# Editing a helical minibinder against a Lunatimonas HPt domain

The starting design is a 65-residue minibinder that lays two helices across a mostly helical surface of its target, an HPt domain-containing protein from Lunatimonas. All structures and binding outcomes described here are computed, and none comes from an experiment.

Target sequence: MESIGRHIDYDKVEEMVEGDEEFRTQLFQAIQVAIRELQDTYAKGIMLKDMDMIRQARHKIKPTLFLFGLETLNRTLSDGKRLMSAGGMDQDFSDHLRSFMGVINELQEELEKFV

Starting design: QKKKSSSKTSDVEDLLESLDDFIDLVAPPILKDSDSDKAEKKAEYIEDKIAKKAEKRIEKFLNQQ

This is the structural model for those sequences.
Amino acid sequence: MESIGRHIDYDKVEEMVEGDEEFRTQLFQAIQVAIRELQDTYAKGIMLKDMDMIRQARHKIKPTLFLFGLETLNRTLSDGKRLMSAGGMDQDFSDHLRSFMGVINELQEELEKFV
Amino acid sequence: QKKKSSSKTSDVEDLLESLDDFIDLVAPPILKDSDSDKAEKKAEYIEDKIAKKAEKRIEKFLNQQ
């Protein structure tokens, strides 16, 4: 069962920054930027039916997903990848986009506490 | 020399291709190009720390202890 309202594995954050407060702040700021860029590029890619844009957005967020254990976002993006691989871009992505934006909004709210 | 034909290896290669971009978000070019020696050394420390921690986490992922 996923933790509601918790998207970041903070043990992974602390193990990396080892108590360095400036590093921690810069790290959370970087995650925030990466998430904003994903939000813009991925949603635009779906609306424009641009698979290169979507693929780039997924590719660029991979370090953030892996290093900080963003499991819900990773699962959401994987679900989108399966939908697109199976049915192409002419499908209705409204439910997927709604789920994606919900996860992004929750993650952005979580990050604001630390910047 | 780790030749695995699994999707794990492909995922790690994708991750490594993007890792430098993420490091640049944490230690942006402004900090790296700063006239302040302190800011430049902090950016180098951050880059080195992220790279080393990422390498260790990737090794664990591939080895699945």

On the binder's first helix, Asp14, Leu15, Glu17 and Ser18 face the target stretch from His59 to Phe66, while Phe22, Leu25 and Val26 cover a hydrophobic patch around target Ala30. On the second helix, Ile46 and Ile50 meet target Phe23, and Ile58 and Phe61 meet target Phe66. Binder Lys42, Lys49, Lys53 and Arg57 form salt bridges along an acidic edge made of target Glu15, Glu18 and Asp20. Edits always refer to the binder, and each round begins from the current lead, initially this design.

## Round 1: Ile46Ala

The edit shortens Ile46, which rests against target Phe23. Predicted binding is much weaker, and the starting design remains the current lead. Alanine still reaches the ring but probably buries less of it. Contacts also shift far from the edit, where binder Ser18 loses its hydrogen bond to the side chain of target His59.

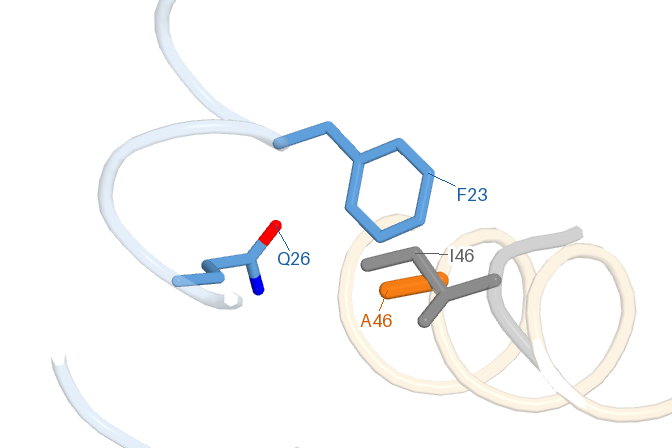
Ile46Ala beside target Phe23 and Gln26, with the old side chain in gray, the new one in orange and target residues in blue. Throughout, dashed lines are the polar contacts of just the one model drawn; the description keeps to bonds found in a majority of the models.

## Round 2: Leu15Val/Glu17Asp/Ser18Ala

On the first helix, Leu15 touches target Pro63 and Phe66, Glu17 leans on target His59, and Ser18 hydrogen-bonds to that histidine and touches the proline. The variant is predicted to bind better and becomes the current lead.

Val15 adds contact with target Lys62, Asp17 stays against the histidine, and Ala18 nestles among target His59, Lys60 and Pro63. Binder Asp14 gains a salt bridge to target Lys62. Smaller side chains may seat the helix well enough to offset the lost hydrogen bonds, although no single edit can be credited.

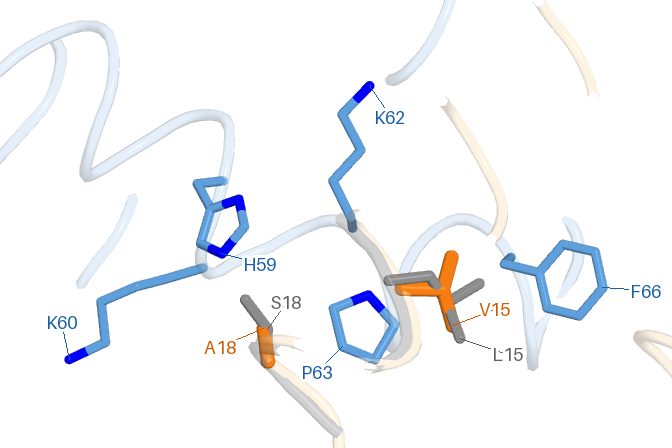
Ser18Ala and Leu15Val against target His59, Lys60, Lys62, Pro63 and Phe66.

## Round 3: Gln1Asn/Asp21Tyr/Arg57Lys

Gln1 has no lasting target contact, and Asp21 only grazes target Lys60. Arg57 hydrogen-bonds to the backbone of target Lys12 and Leu67, pairs with target Glu15 and lies against target Phe66. Together the edits are expected to hurt binding, and none is kept.

Tyr21 gains a hydrogen bond to target Glu37. Lys57, however, loses the arginine's polar contacts and puts its positive charge near target Lys12, which plausibly outweighs that gain.

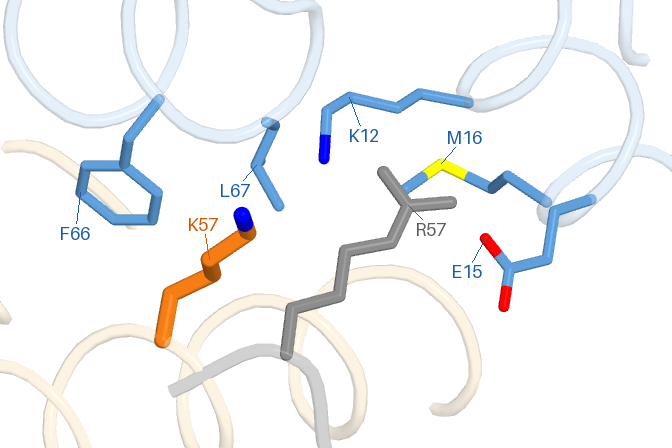
Arg57Lys among target Lys12, Glu15, Phe66 and Leu67.

## Round 4: Asp14Ala/Asp17Asn/Ala54Trp

Asp14 pairs with target Lys62, Asp17 touches target His59, and Ala54 just reaches target Leu67. This combination is predicted to be highly damaging and is dropped. The model cannot place the variant reliably, so its contacts are unknown. Crowding by tryptophan and loss of the salt bridge are both possible causes.

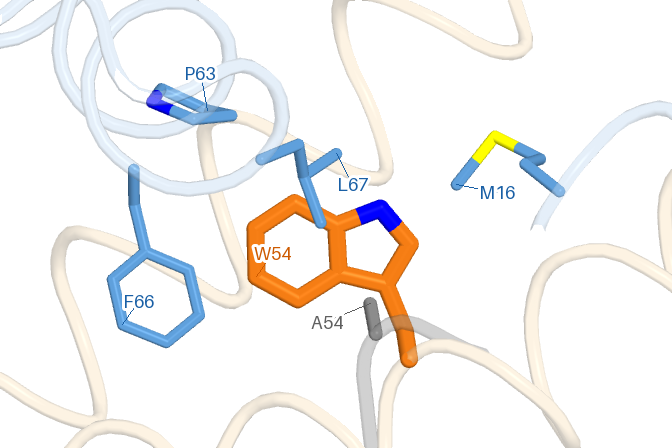
Ala54Trp laid onto the earlier pose, near target Met16, Pro63, Phe66 and Leu67.

## Round 5: Phe22Tyr/Ile46Leu/Arg57Ala

Phe22 sits among target Leu27, Ala30, Ile31, Leu67 and Phe68. Ile46 meets target Phe23, and Arg57 holds the target's backbone and Glu15. The variant is predicted to bind far worse, so the current lead stands. No dependable arrangement emerges. A hydroxyl may be costly to bury in a nonpolar pocket, and alanine cannot replace arginine's polar bonds, but these effects are not separated.

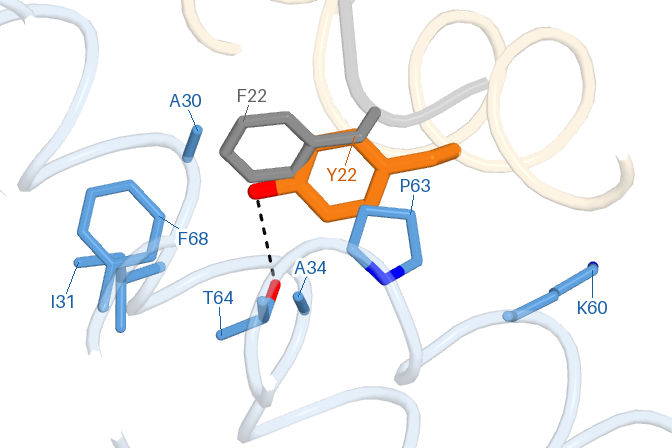
Phe22Tyr with target Ala30, Ile31, Pro63, Thr64 and Phe68.

## Round 6: Arg57Lys

Here Arg57, the partner of target Lys12, Glu15, Phe66 and Leu67, changes alone. Predicted binding is much weaker, and the arginine stays. The variant has no well-defined position on the target. Charge alone appears insufficient, probably because arginine's flat guanidinium group donates hydrogen bonds in a geometry that lysine cannot copy. The milder loss in round 3 suggests that the other edits there partly compensate.

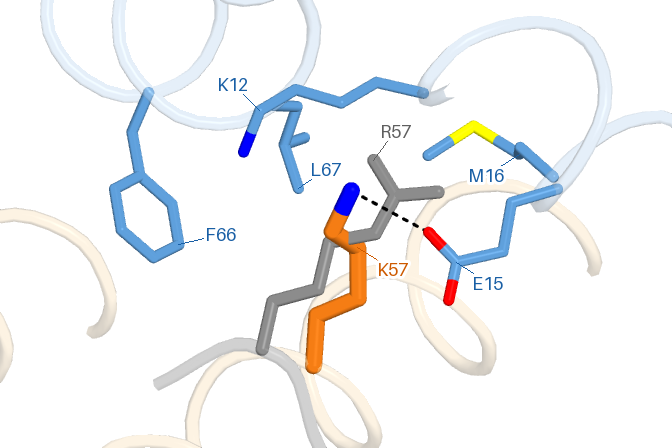
Arg57Lys beside target Lys12, Glu15, Met16, Phe66 and Leu67.

## Round 7: Phe22Leu/Leu25Gln/Phe61Tyr

Phe22 fills the hydrophobic pocket, Leu25 covers target Ala30, Val33 and Ala34, and Phe61 touches target Phe66. Predicted binding is weaker, and the edits are set aside.

Leu22 touches only target Pro63, Gln25 loses target Ala34, and Tyr61 keeps the old aromatic contact. Reduced nonpolar burial along the first helix is a likely explanation.

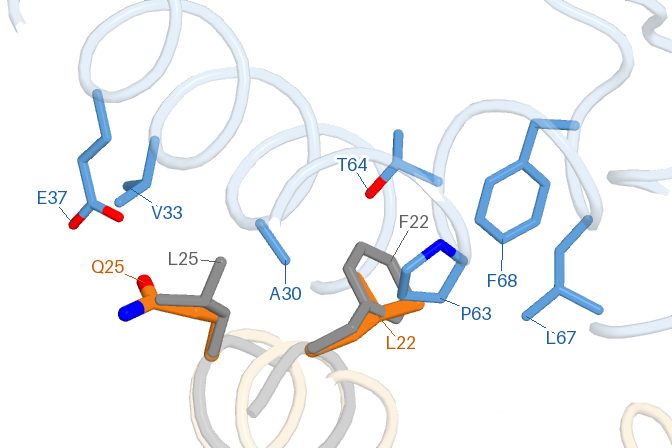
Phe22Leu and Leu25Gln facing target Ala30, Val33, Pro63, Leu67 and Phe68.

## Round 8: Asp14Glu/Asp21Tyr/Pro29Gln

Asp14 touches target His59 and pairs with target Lys62, Asp21 skims target Lys60, and Pro29 has no consistent partner. The set is predicted to be advantageous and is carried forward as the current lead.

Glu14 keeps the salt bridge but leaves the histidine. Tyr21 lies against target Lys60 and hydrogen-bonds to target Glu37, while binder Gln29 meets target Gln26 and Gln29. The broader interface may account for the gain, and replacing proline may also steady the helix. The share of each edit is unknown.

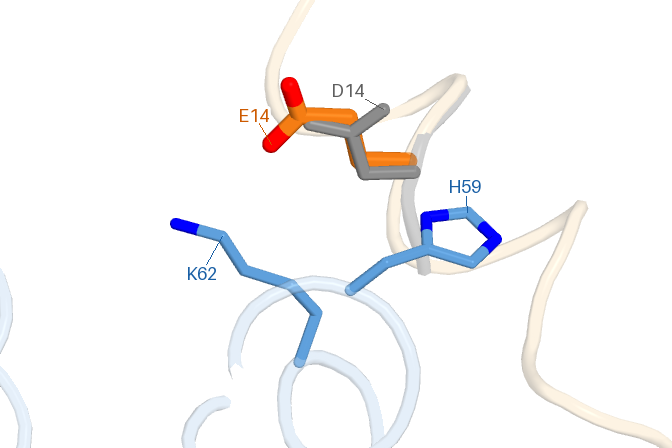
Asp14Glu next to target His59 and Lys62.

## Round 9: Leu25Lys

Lysine replaces the leucine lying over target Ala30, Val33 and Ala34. This single edit is expected to hurt binding severely and is discarded. The modelled complex is too uncertain to show new contacts. The patch is nonpolar, so it probably suits a branched hydrocarbon better than a flexible chain whose charged tip needs water.

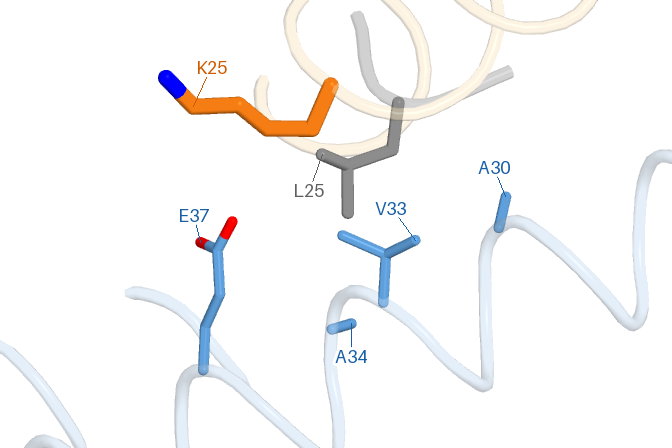
Leu25Lys laid onto the earlier pose, over target Ala30, Val33, Ala34 and Glu37.

## Round 10: Gln1Asn/Leu25Lys/Ile30Val

The same replacement of Leu25 now accompanies edits at Gln1, which has no stable partner, and Ile30, which touches target Gln26. The variant is predicted to bind far worse, leaving the current lead unchanged.

This time contacts can be read. Val30 keeps its predecessor's contact, and Lys25 forms a salt bridge with target Glu37 but loses target Ala34. The new charge pair apparently cannot repay the loss of leucine's packing.

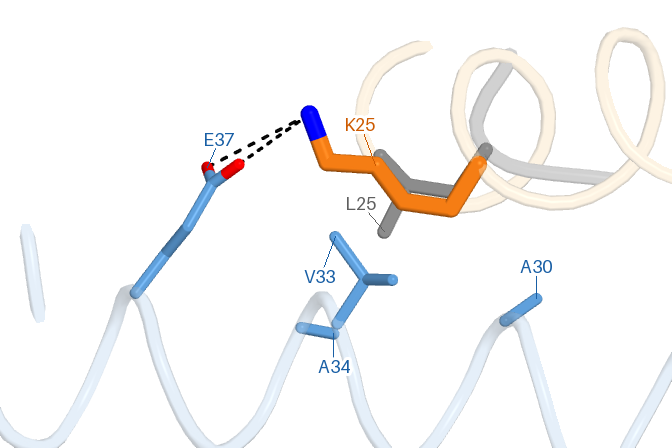
Leu25Lys with target Ala30, Val33, Ala34 and Glu37.

## Round 11: Ile58Leu

Ile58, on the second helix, rests against target Phe66. With leucine in its place, predicted binding is stronger, and this variant becomes the current lead. Leu58 touches the same residue, so the contacts do not explain the gain. Leucine may fit the ring more closely, and it generally favors helices more than isoleucine does.

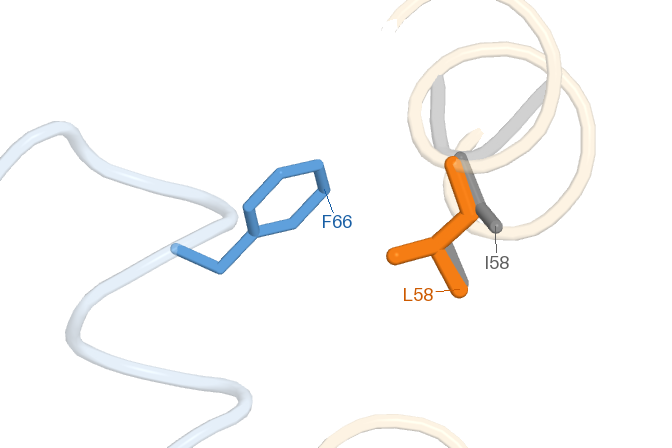
Ile58Leu against target Phe66.

## Round 12: Asp33Thr/Lys42Arg/Lys53Ser

Asp33 lies in a loop without regular target contact. Lys42 pairs with target Asp20 and Glu22, while Lys53 lies along target Met16 and pairs with target Glu15 and Glu18. The edits are predicted to be very damaging and are not retained. The binder's placement is unresolved, but serine is short and uncharged, so losing the salt bridges of Lys53 is a reasonable suspect.

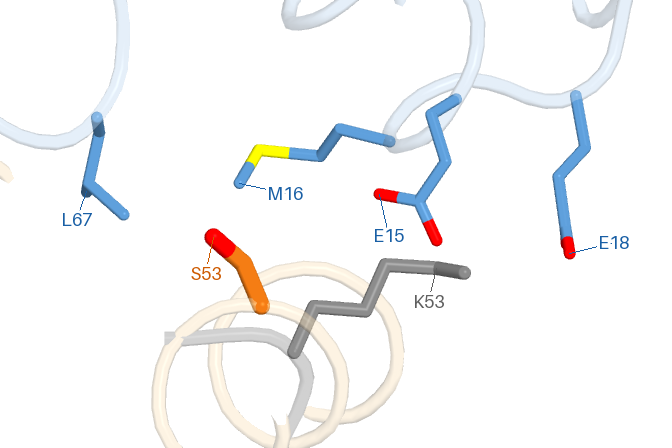
Lys53Ser laid onto the earlier pose, near target Glu15, Met16 and Glu18.

## Round 13: Leu25Lys/Lys53Ser/Arg57Lys

These edits alter Leu25 on the patch around target Val33, along with Lys53 and Arg57, which both pair with target Glu15. Predicted binding is far weaker, and the current lead is kept. There is no trustworthy model of the complex. The result fits rounds 6 and 9, where Arg57Lys and Leu25Lys each cause a large predicted loss alone, and so reveals little about Lys53Ser.

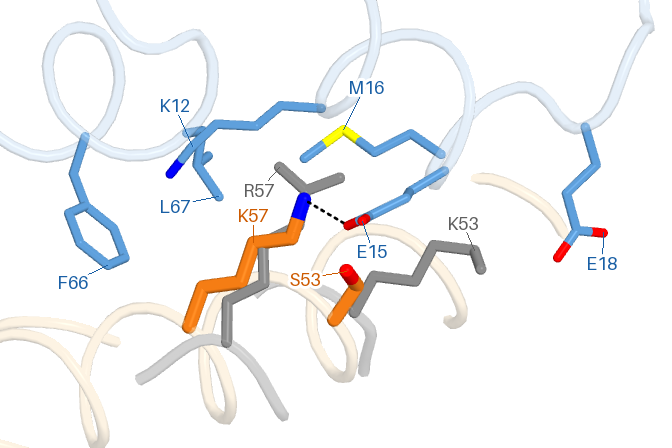
Arg57Lys and Lys53Ser facing target Lys12, Glu15, Glu18, Phe66 and Leu67.

## Round 14: Glu14Gly/Ala54Arg/Phe61Gln

Glu14 pairs with target Lys62, Ala54 now sits against target Leu67, and Phe61 meets target Phe66. The variant is predicted to bind much worse and is dropped. Its orientation is uncertain, and each edit could contribute: glycine can loosen a helix, arginine brings bulk and charge to a nonpolar contact, and glutamine removes an aromatic surface.

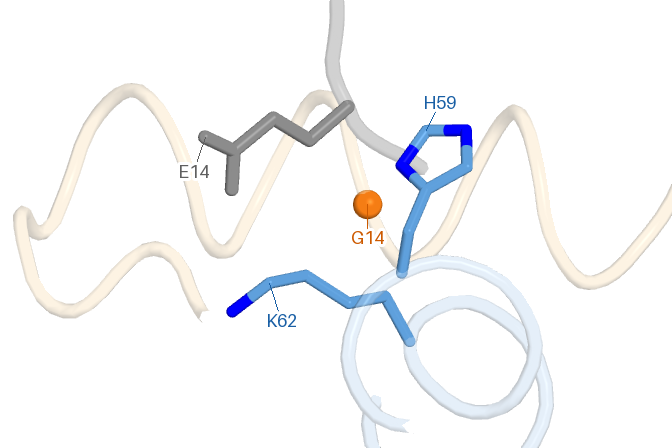
Glu14Gly laid onto the earlier pose, beside target His59 and Lys62.

## Round 15: Ala18Leu/Val26Tyr/Ile50Trp

All three side chains grow. Ala18 adjoins target His59, Lys60 and Pro63, Val26 touches target Ala30, and Ile50 meets target Met16 and Phe23. The combination is expected to hurt binding greatly and goes no further. No clear docking is found, perhaps because larger residues at these close contacts hold the helices off the target.

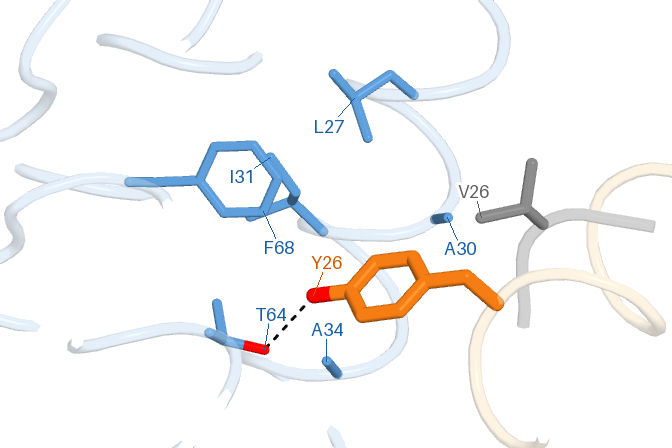
Val26Tyr among target Leu27, Ala30, Ile31 and Phe68.

## Round 16: Leu25Lys

Leu25, still covering target Ala30, Val33 and Ala34, changes alone in a design that now carries Leu58. Predicted binding is again much weaker, and leucine is retained. As in round 9, the variant cannot be positioned with confidence. The gain on the second helix does not seem to relax the preference for a nonpolar residue here.

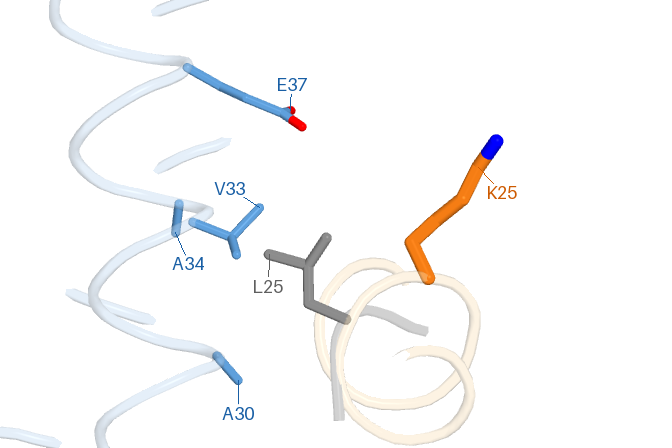
Leu25Lys superimposed on the earlier pose, with target Ala30, Val33, Ala34 and Glu37.

## Round 17: Ala18Ile/Leu25Met/Gln29Val

Ala18 sits by target His59, Lys60 and Pro63, Leu25 covers its nonpolar patch, and binder Gln29 touches target Gln26 and Gln29. This variant is predicted to bind far worse than the current lead, which stays. Its contacts cannot be established. Isoleucine may crowd position 18, and two added β-branched residues may weaken the helix. Methionine's own effect remains unknown.

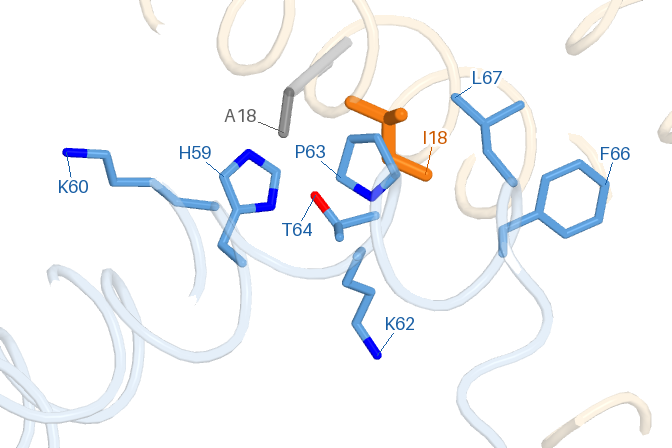
Ala18Ile laid onto the earlier pose, near target His59, Lys60, Pro63 and Thr64.

## Round 18: Ala18Asp/Lys32Met/Lys42Ala

Ala18 occupies the same close site by target Pro63, Lys32 brushes target Gln29, and Lys42 pairs with target Asp20 and Glu22. The edits are predicted to be severely damaging and are not adopted. The model settles on no credible complex. Burying a carboxylate at position 18 and removing the salt bridges at position 42 could both be responsible.

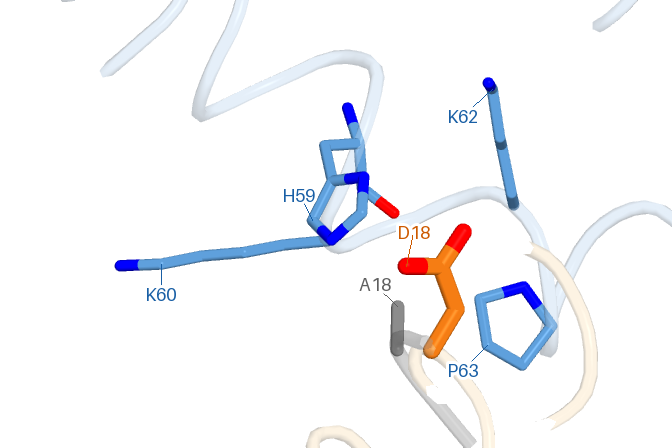
Ala18Asp beside target His59, Lys60, Lys62 and Pro63.

## The final design and what the target favors

The best design is the one from round 11, carrying Asp14Glu/Leu15Val/Glu17Asp/Ser18Ala/Asp21Tyr/Pro29Gln/Ile58Leu. It is predicted to bind far better than the starting design, and its interface is modelled with confidence.

Final design: QKKKSSSKTSDVEEVLDALDYFIDLVAPQILKDSDSDKAEKKAEYIEDKIAKKAEKRLEKFLNQQ

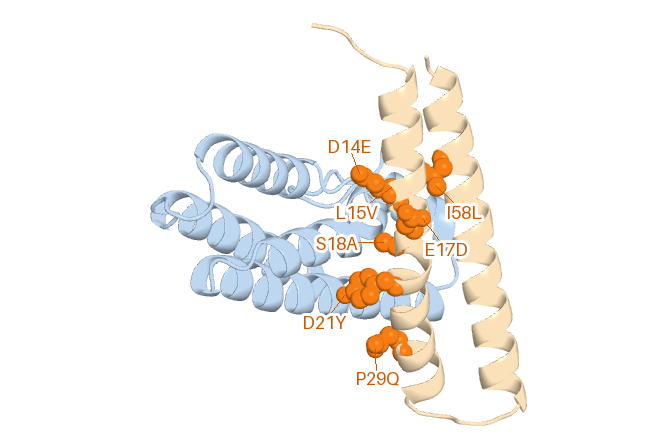
The final complex, with the target in pale blue, the binder in pale orange and side chains that differ from the start as orange spheres.

The predictions favor a closely fitted hydrophobic center. Single edits support binder Leu25 over target Ala30, Val33 and Ala34, binder Ile46 against target Phe23, and binder Leu58 against target Phe66. Binder Phe22, Val26, Ile50 and Phe61 complete this surface, though they are tested only in combinations.

Around that center, the predictions favor matched polar partners. The clearest is binder Arg57, which engages both the target's backbone and its Glu15. Binder lysines at 42, 49 and 53 line the acidic edge, while Glu14 pairs with target Lys62 and Tyr21 reaches target Glu37.

The changes to avoid most clearly are lysine at binder position 25 or 57 and alanine at 46. Combined edits also suggest keeping positions 18 and 54 small, since every variant that enlarges an alanine at either is predicted to bind much worse.